# Antibody substitutions against a DUF4325 domain-containing protein

The target is a DUF4325 domain-containing protein from Pseudomonadota.

Target sequence: MKSLIEINISKQFSREPAGRFPTDGPFCGEIFRKEFLIPALAQGERVVVILDGTEGYGSSFLDESFGGLVRNEGFNSEELHRRITIVSQEDESLSEEVWDYVDTAKPRAK

Starting antibody Fv, with each chain numbered sequentially: VH: EVQLVESGGGLVQPGGSLRLSCAASGFTLSSHWISWVRQAPGKGLEWVASINLYNGRTDYADSVKGRFTISADTSKNTAYLQMNSLRAEDTAVYYCARSSFFSVRLALWGQGTLVTVSS VL: DIQMTQSPSSLSASVGDRVTITCRASQDIIFLLAWYQQKPGKAPKLLIYSADELESGVPSRFSGSGSGTDFTLTISSLQPEDFATYYCQQYWDTPYTFGQGTKVEIK

Backbone model:
Amino acid sequence: MKSLIEINISKQFSREPAGRFPTDGPFCGEIFRKEFLIPALAQGERVVVILDGTEGYGSSFLDESFGGLVRNEGFNSEELHRRITIVSQEDESLSEEVWDYVDTAKPRAK
Amino acid sequence: EVQLVESGGGLVQPGGSLRLSCAASGFTLSSHWISWVRQAPGKGLEWVASINLYNGRTDYADSVKGRFTISADTSKNTAYLQMNSLRAEDTAVYYCARSSFFSVRLALWGQGTLVTVSS
Amino acid sequence: DIQMTQSPSSLSASVGDRVTITCRASQDIIFLLAWYQQKPGKAPKLLIYSADELESGVPSRFSGSGSGTDFTLTISSLQPEDFATYYCQQYWDTPYTFGQGTKVEIK
């Protein structure tokens, strides 16, 4: 297991991430969560997610990507704070928004 | 064994063209970044181009933009650098290198192939 | 473009010495900096990524530090096999520029 995994959304995923589910488009929050965040959390002790360089973020994308870790993937907020770092130099409020989605998310019944 | 093997280097006249290949073995080219980095004789390293195989994004150094095209054929597990309008200053050893899925840092390198642009 | 300036251009040191190489970026790259080692006739080898993370299989005598614009590679106890040229590279934004290199010679 590596000590650190870096994810740069604008370079590795999309400059225009948008939407929640695949029916919203190919660069949606569910796909980012399942194809990037989950594998990174499985392979690294810490994960840094860089938000800079995109055309912007909608609430649906951020909530499904990060809040979905709590709702659908079995993580808790405390673990995610320890393991994930959000970097957003262009808009520091995005980090606060991401953590708000993580902190307020609740596990879904299956 | 995981490796990259470059081929296609050689002697070419100014204004000529050459295509470099970067064949991957021991892993499948998918979702990785492939980069070309060159080193002129006795000089330092210069990043040339990169392709992200997950989203198709390509990036080029200004010195080669419009003349070089990076591409990949995943069915052949091979990346390419098409070099057109070659100049003497393009003379270098050309390395291909792979990053991890997540980042552009270059963890796996080929042996290099020499390109000489000379009259 | 982000310029990467290494210092010194070359140095000579004895086996067992502590060696320090610096790299300065012309703008903030947070921590997206890698260090490579290159021996004559060979491809570069990744040593450090994310400024201070040791690549798998690299000896623990190598370490990196820094953030923002100022970065350092340290070899805590120089070994004969560490004779090489060292390059930093920023990967914050294109072009992914390298420093000009630092040649380390063993006395």
């Amino acid at each position: 297991m590596k000590s650190l995994i870096e994810i740069n959304i604008s370079k590795q995923f999309s400059r225009e991430p948008a939407g929640r589910f695949p029916t919203d488009g190919p660069f949606c929050g569910e796909i980012f969560r399942k194809e990037f965040l989950i594998p990174a959390l499985a392979q690294g002790e810490r994960v840094v997610v860089i938000l800079d360089g995109t055309e912007g973020y909608g609430s649906s994308f951020l909530d499904e990507s990060f809040g979905g870790l709590v709702r659908n993937e079995g993580f808790n907020s405390e673990e995610l704070h320890r393991r994930i770092t959000i970097v957003s130099q262009e808009d520091e409020s995005l980090s606060e928004e991401v953590w708000d989605y993580v902190d307020t998310a609740k596990p879904r019944a299956k | 064994e995981v490796q990259l093997v470059e081929s296609g280097g050689g002697l070419v006249q100014p204004g000529g063209s050459l295509r470099l290949s970067c064949a991957a073995s021991g892993f499948t080219l998918s979702s990785h970044w492939i980069s070309w980095v060159r080193q002129a004789p006795g000089k330092g390293l210069e990043w040339v181009a990169s392709i992200n195989l997950y989203n198709g994004r390509t990036d080029y150094a200004d010195s080669v933009k419009g003349r070089f095209t990076i591409s990949a054929d995943t069915s052949k597990n091979t990346a390419y650098l098409q070099m057109n309008s070659l100049r003497a200053e393009d003379t270098a050893v050309y390395y291909c290198a792979r990053s991890s899925f997540f980042s552009v840092r270059l963890a796996l390198w080929g042996q290099g192939t020499l390109v000489t642009v000379s009259s | 473009d982000i310029q990467m300036t290494q210092s010194p251009s070359s140095l000579s040191a004895s086996v067992g010495d502590r060696v320090t190489i610096t790299c300065r970026a012309s703008q903030d790259i947070i921590f997206l900096l890698a260090w490579y080692q290159q021996k004559p006739g060979k491809a570069p080898k990744l040593l450090i990524y994310s400024a201070d993370e040791l690549e798998s299989g690299v000896p623990s005598r190598f370490s990196g530090s820094g953030s923002g614009t100022d970065f350092t590679l340290t070899i805590s106890s120089l070994q004969p096999e560490d004779f090489a040229t060292y390059y930093c590279q920023q990967y914050w934004d294109t072009p992914y520029t390298f420093g000009q290199g630092t040649k380390v010679e063993i006395k």

All structures and binding effects here are computed estimates, presumably reasonable, and none has been measured.

## The heavy CDR3 and its neighbours

Round 1 changes heavy serine 100 to histidine, light leucine 32 to lysine and light glutamate 53 to tyrosine. Predicted binding is greatly reduced. In the starting design, Ser100 only grazes target Gln12, Leu32 rests on target Ile50, and Glu53 hydrogen-bonds to target Ser3 and lies against Leu4. The variant has no reliable pose, so its contacts are unknown, though lysine is plausibly a poor partner for the nonpolar Ile50.

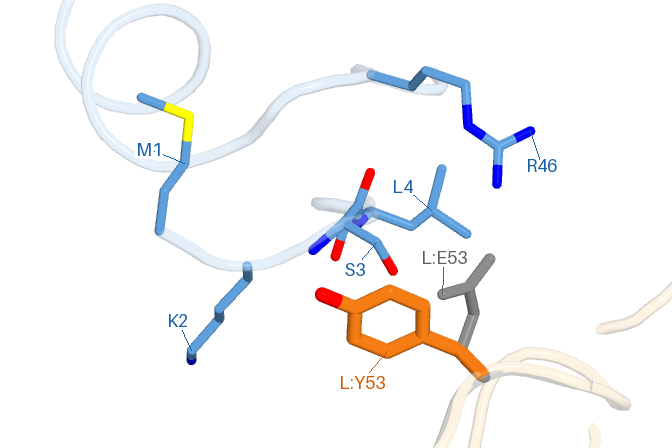
Light glutamate 53 to tyrosine, overlaid on the earlier pose near target Ser3, Leu4 and Arg46, with the old side chain gray, the new one orange and target residues blue. In every panel, a dashed line is a polar contact in that particular model; the text follows the consensus of the predictions, so the two can differ.

Round 2 returns to the start and changes heavy phenylalanine 101 to leucine, heavy serine 103 to proline and light glutamate 53 to arginine. This variant ranks far lower. Phe101 originally meets target Phe36 and bonds through its backbone to Gln12, while Ser103 hydrogen-bonds to target Glu6. The pose is again uncertain. Proline may constrain the loop, and arginine would bring a positive charge near target Arg46.

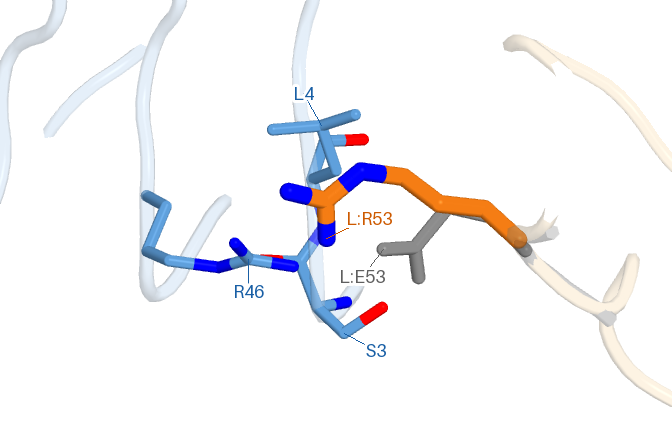
Light glutamate 53 to arginine, overlaid on the earlier pose beside target Ser3, Leu4 and Arg46.

Round 3 combines three heavy-chain substitutions: asparagine 55 to methionine, phenylalanine 101 to leucine and phenylalanine 102 to threonine. It underperforms badly in silico. At the start, Asn55 bonds to the backbone of target Lys11 and Phe13, and Phe102 covers a hydrophobic patch of target Ile5, Ile7, Phe36, Pro39 and Ala40. Methionine lacks the amide and threonine is small for that patch, but without a dependable pose these remain inferences.

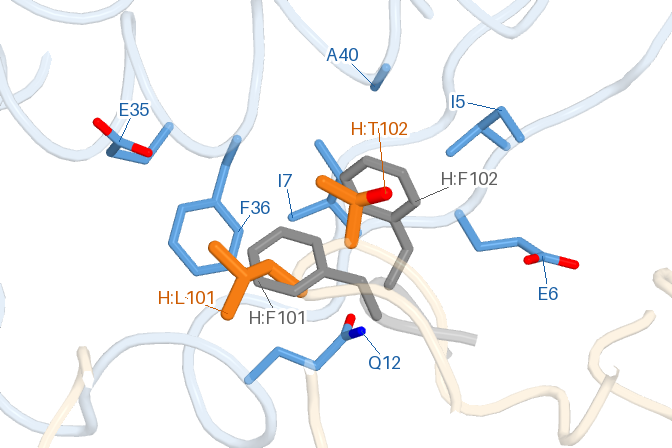
Heavy phenylalanine 102 to threonine and phenylalanine 101 to leucine, with target Ile5, Ile7, Gln12 and Phe36.

In round 4, heavy tryptophan 33 to tyrosine, heavy arginine 57 to threonine and light tyrosine 91 to arginine together reduce predicted binding. Trp33 had contacted target Lys11 and Gln12, Arg57 had reached target Ser10 and Lys11, and Tyr91 had hydrogen-bonded to target Glu6. None of the replacements holds a lasting contact. Heavy Ser103 and Arg105 also let go of Glu6, which suggests that disruption around this glutamate contributes.

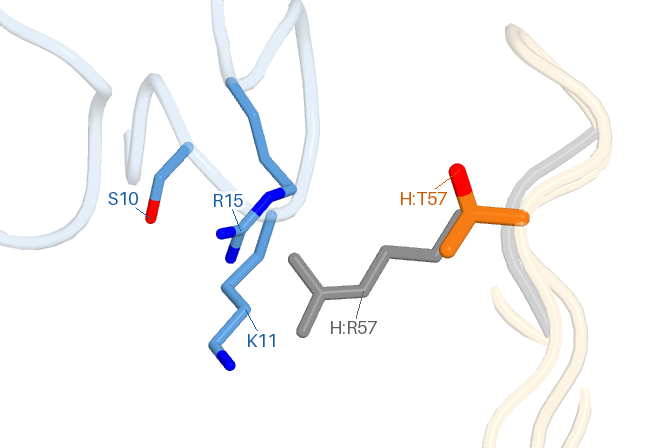
Heavy arginine 57 to threonine, beside target Ser10, Lys11 and Arg15.

Round 5 changes heavy phenylalanine 102 to leucine, heavy serine 103 to histidine and light tyrosine 49 to isoleucine. The result ranks far below the start, which remains the best design so far. The substitutions remove the ring on the hydrophobic patch, the hydroxyl bonded to target Glu6 and the hydroxyl bonded to the backbone of target Leu4. The complex cannot be placed with confidence, and no single change can be blamed.

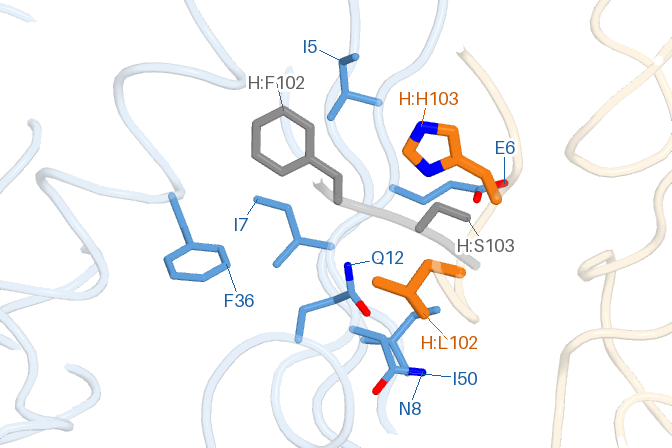
Heavy phenylalanine 102 to leucine and serine 103 to histidine, overlaid on the earlier pose near target Ile5, Glu6 and Phe36.

## The surface around target Lys11 and Arg15

Round 6 changes only heavy arginine 57 to asparagine, and predicted binding is improved. Arginine bonded to the backbone of target Ser10 and lay against Lys11, but its positive charge sat close to both Lys11 and Arg15. Asparagine merely brushes Ser10 and Arg15. Relief of charge repulsion probably outweighs the lost contacts; the neutral threonine of round 4 came with other changes that could have masked such a benefit. Asn57 is carried forward.

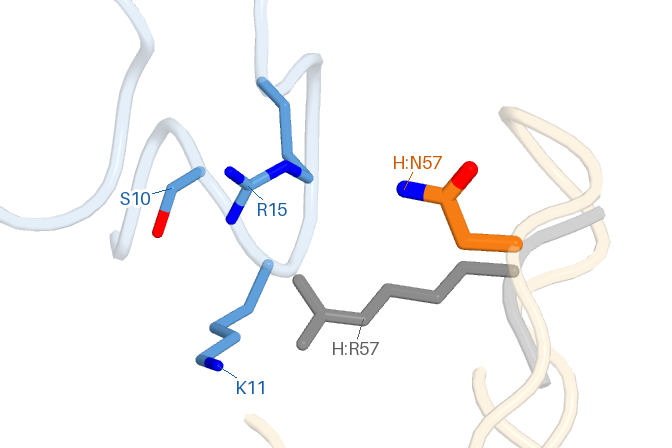
Heavy arginine 57 to asparagine, with target Ser10, Lys11 and Arg15.

Round 7 changes heavy serine 31 to arginine, heavy tryptophan 33 to isoleucine and heavy valine 104 to leucine. The variant outperforms the best design so far in silico. Arg31 forms a salt bridge with target Glu35, where serine had no stable partner. Leu104 packs against target Lys11, whereas the shorter valine only skimmed Gln12. Trp33 was by now marginal at Lys11 and Gln12, as is isoleucine. Heavy Asn57 settles onto target Arg15, while heavy Arg105 loses its bridge to target Glu6. The credit cannot be divided, and all three substitutions are kept.

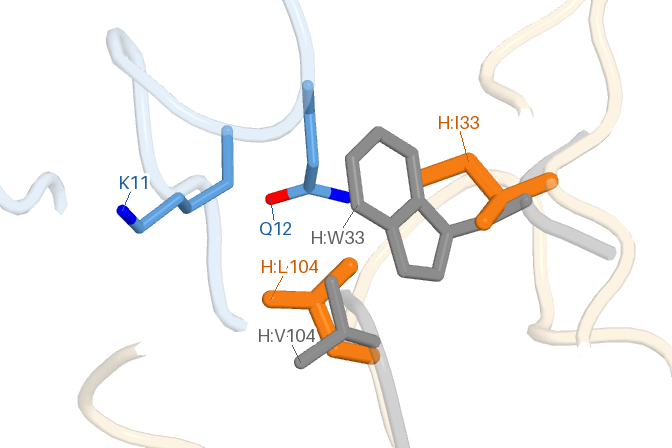
Heavy tryptophan 33 to isoleucine and valine 104 to leucine, facing target Lys11 and Gln12.

## The target strand around Glu6

In round 8, light leucine 32 to isoleucine leaves predicted binding essentially unchanged. Isoleucine keeps the contact with target Ile50 but gives up the one with Glu6, and heavy Phe101 loses its backbone bond to target Gln12. Either aliphatic side chain appears adequate beside Ile50. Leu32 stays.

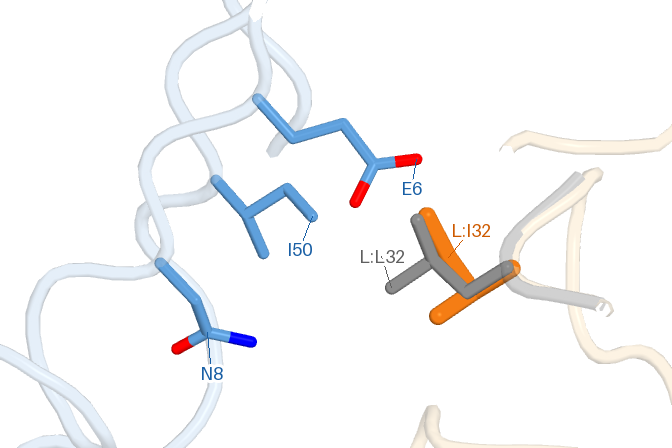
Light leucine 32 to isoleucine, near target Glu6, Asn8 and Ile50.

Round 9 changes heavy phenylalanine 101 to leucine, heavy serine 103 to leucine and heavy arginine 105 to threonine. This combination ranks higher. Leu101 gives up target Phe36 and retains only a faint contact with Gln12. Leu103 trades a hydrogen bond to target Glu6 for packing along Lys2, Ile5 and Glu6. Thr105 has no steady partner, but the positive charge near target Lys2 is gone, and light Glu55 now forms a salt bridge with that lysine. Heavy Leu104 also reaches target Gln12, and light Tyr49 regains its bond to the backbone of target Leu4.

Reduced repulsion and added packing are both plausible causes, and all three substitutions are carried forward. Since Leu101 is tolerated here, it is unlikely to explain rounds 2 and 3 by itself.

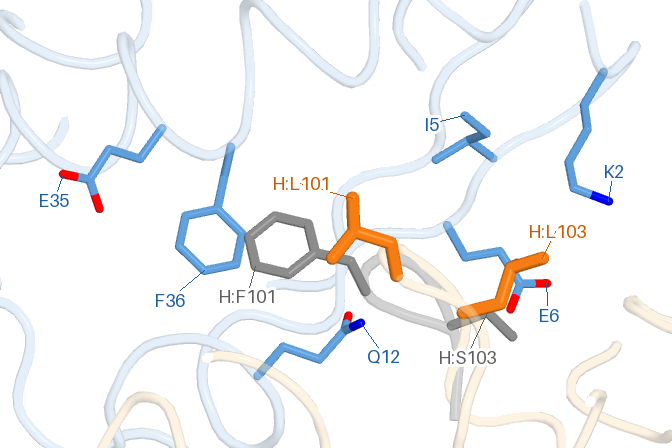
Heavy serine 103 to leucine and phenylalanine 101 to leucine, with target Lys2, Ile5, Glu6, Gln12 and Phe36.

Round 10 changes heavy leucine 103 to asparagine, with about the same predicted binding. A hydrogen bond to the backbone of target Glu6 replaces the leucine's packing, and the bridge from light Glu55 to target Lys2 disappears. Position 103 thus seems to accept either kind of contact, and that bridge appears dispensable here. Leu103 is retained.

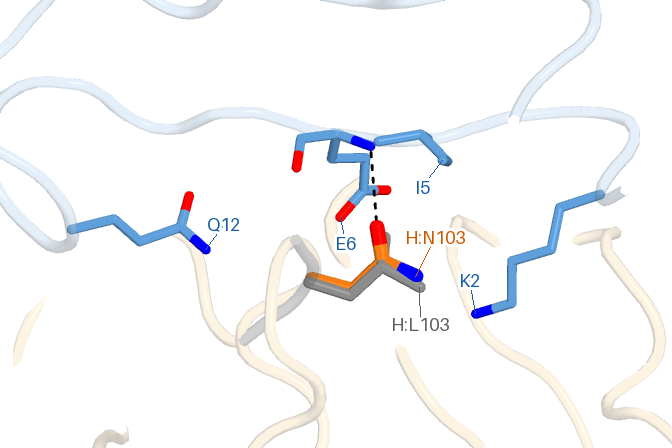
Heavy leucine 103 to asparagine, beside target Lys2, Ile5 and Glu6.

## The hydrophobic patch and the light-chain rim

Round 11 changes heavy asparagine 57 to glutamine, heavy phenylalanine 102 to leucine and light glutamate 55 to tyrosine. It underperforms the best design so far in silico. Gln57 lies on target Arg15 as asparagine did. Leu102 keeps target Ile5, Pro39 and Ala40, but loses Phe36 and the backbone-to-backbone bond that Phe102 makes with Glu6. Tyr55 cannot replace the salt bridge to target Lys2, and heavy Leu103 also leaves that residue. Poorer coverage of the patch is a likely contributor.

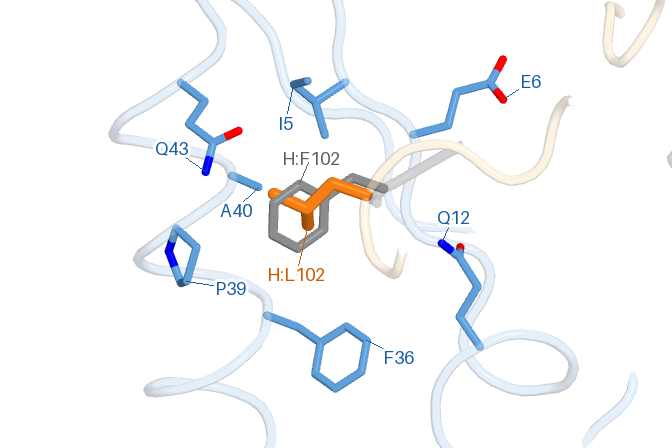
Heavy phenylalanine 102 to leucine, among target Ile5, Phe36, Pro39 and Ala40.

Round 12 makes three light-chain substitutions: isoleucine 30 to leucine, serine 50 to asparagine and glutamate 55 to alanine. Predicted binding is reduced. Position 30 shifts from target Gln89 to Val87, Asn50 preserves the hydrogen bond to target Glu6, and Ala55 loses the bridge to target Lys2. Heavy Leu103 separates from target Lys2 and Glu6, and light Leu32 from target Ile50. New contacts elsewhere, including light Phe31 on target Leu4, apparently fail to compensate.

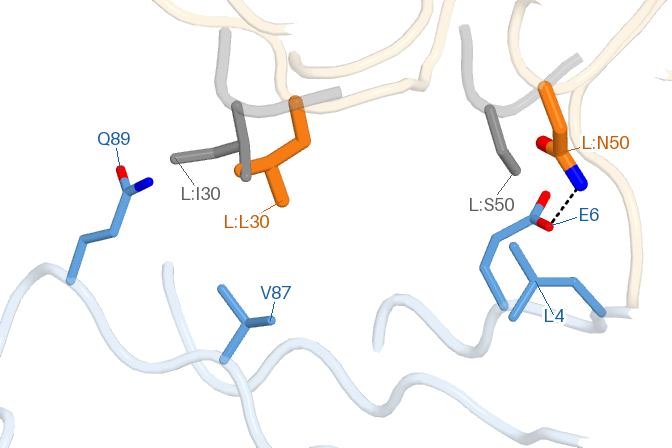
Light isoleucine 30 to leucine and serine 50 to asparagine, with target Leu4, Glu6, Val87 and Gln89.

With heavy phenylalanine 102 to isoleucine as its only substitution, round 13 ranks lower. Isoleucine touches target Ile5 and Phe36 but misses Pro39 and Ala40, and the backbone bond to Glu6 is lost. Heavy Leu101 gains target Phe36 while heavy Leu103 loses target Glu6. Hydrophobicity alone seems insufficient: the phenyl ring spans a patch that leucine and isoleucine each cover only in part.

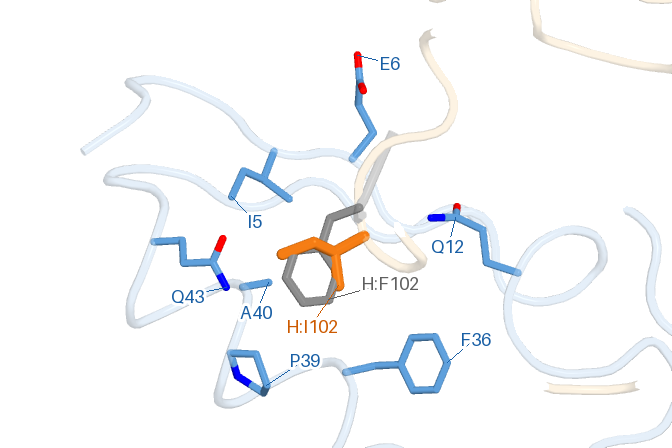
Heavy phenylalanine 102 to isoleucine, with target Ile5, Phe36, Pro39 and Ala40.

## Polar contacts and adjoining loops

Round 14 changes light serine 50 to glutamate, and predicted binding is sharply reduced. Serine hydrogen-bonded to target Glu6, whereas glutamate lies against Leu4 and Glu6 with the two negative charges close together. Repulsion probably disturbs the wider interface, since heavy Phe102 loses target Phe36, heavy Leu103 loses target Lys2, and light Tyr49 loses its bond to target Leu4.

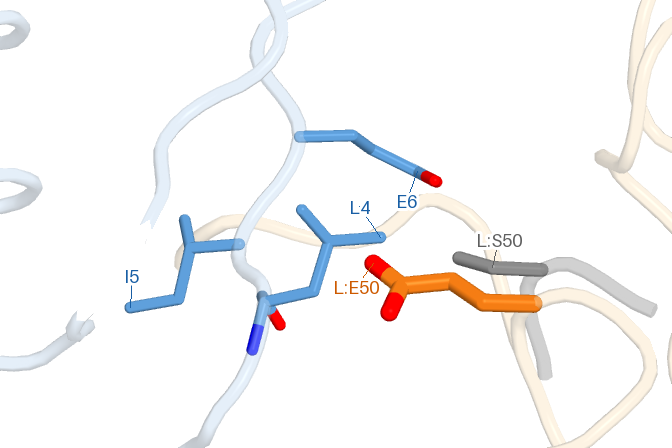
Light serine 50 to glutamate, beside target Leu4, Ile5 and Glu6.

Round 15 combines heavy isoleucine 33 to leucine, light tyrosine 91 to phenylalanine and light aspartate 93 to glutamate. The variant underperforms by a wide margin in silico. Leu33 loses an already marginal contact. Phe91 lacks the hydroxyl that bonded to target Glu6 and no longer engages it, while Glu93 only grazes target Lys11, where aspartate formed a salt bridge. Light Tyr49 and Glu55 also lose their partners. Although chemically conservative, these substitutions remove precise polar contacts, which may explain the drop.

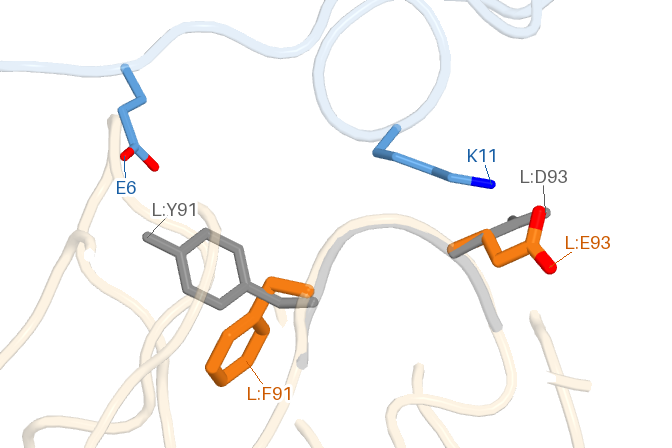
Light tyrosine 91 to phenylalanine and aspartate 93 to glutamate, with target Glu6 and Lys11.

Round 16 changes heavy asparagine 57 to glutamine alone, and predicted binding is about unchanged. Both neutral amides rest on target Arg15, so the extra length seems unimportant. This suggests that the decline in round 11 arises from its other substitutions. Asn57 stays.

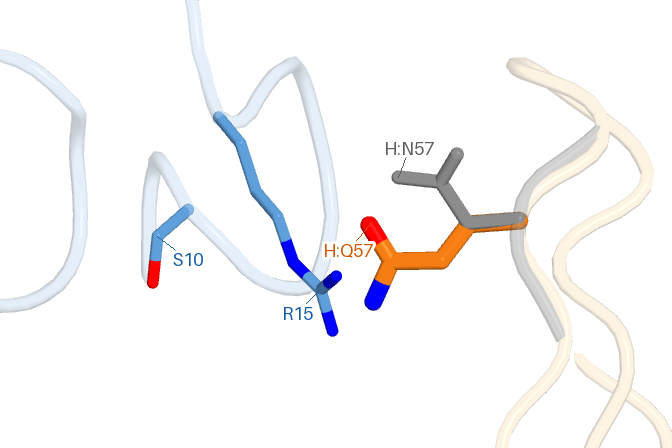
Heavy asparagine 57 to glutamine, near target Ser10 and Arg15.

Round 17 changes heavy phenylalanine 102 to histidine, heavy leucine 103 to phenylalanine and light phenylalanine 31 to asparagine. It ranks below the best design so far. His102 retains only target Phe36, and Phe103 only target Lys2. Asn31 exchanges packing on target Val48 for a hydrogen bond to Glu6, while light Tyr49 and Glu55 lose their polar contacts. The reduced nonpolar packing probably matters, although no substitution is isolated.

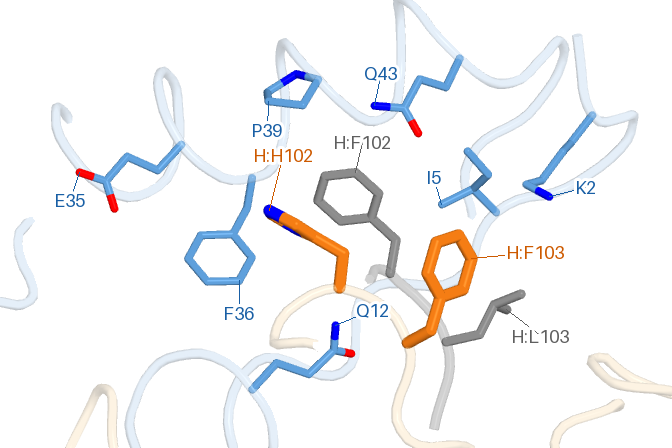
Heavy phenylalanine 102 to histidine and leucine 103 to phenylalanine, with target Lys2, Ile5, Phe36 and Pro39.

## The complete interface

The best design overall comes from round 9 and ranks far higher than the start, with a confidently predicted interface. It carries heavy Arg31, Ile33, Asn57, Leu101, Leu103, Leu104 and Thr105, with the light chain unaltered. The Arg31 salt bridge seen in round 7 is not among its final contacts.

Final design: VH: EVQLVESGGGLVQPGGSLRLSCAASGFTLSRHIISWVRQAPGKGLEWVASINLYNGNTDYADSVKGRFTISADTSKNTAYLQMNSLRAEDTAVYYCARSSLFLLTLALWGQGTLVTVSS VL: DIQMTQSPSSLSASVGDRVTITCRASQDIIFLLAWYQQKPGKAPKLLIYSADELESGVPSRFSGSGSGTDFTLTISSLQPEDFATYYCQQYWDTPYTFGQGTKVEIK

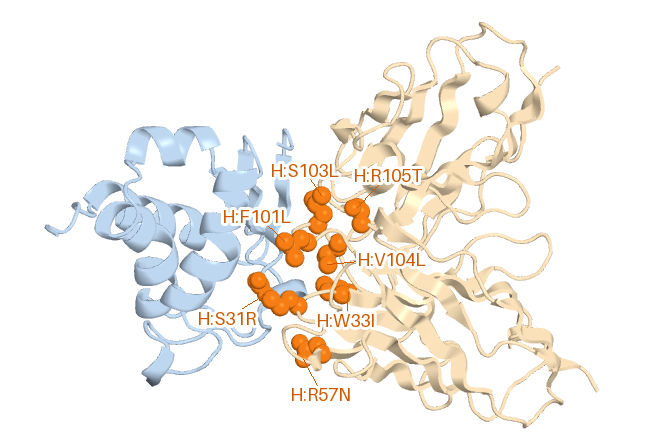
The final complex, with the target pale blue, the binder pale orange and side chains that differ from the start as orange spheres.

The predictions favor phenylalanine at heavy 102, spanning target Ile5, Phe36, Pro39 and Ala40. Every variant that replaces it ranks lower, although only isoleucine is tested alone. Heavy 103 accepts leucine or asparagine, and heavy Leu104 packs along target Asn8, Lys11 and Gln12. Heavy Tyr54 covers target Phe13, Phe27 and Phe36 but is never varied. On the light chain, Phe31 and an aliphatic residue at 32 cover target Val48 and Ile50.

Around target Glu6, the predictions favor neutral hydrogen-bond donors at light Ser50 and Tyr91, with light Tyr49 holding the nearby backbone. The target's basic residues are met by acidic partners: light Asp93 at Lys11, heavy Asp59 at Arg15, and light Glu53 and Glu55 at Arg46 and Lys2. Heavy 57 is better suited to a neutral amide than to arginine. The clearest predicted liabilities are a negative charge at light 50, a positive charge at heavy 57 and possibly 105, and a smaller or more polar side chain at heavy 102.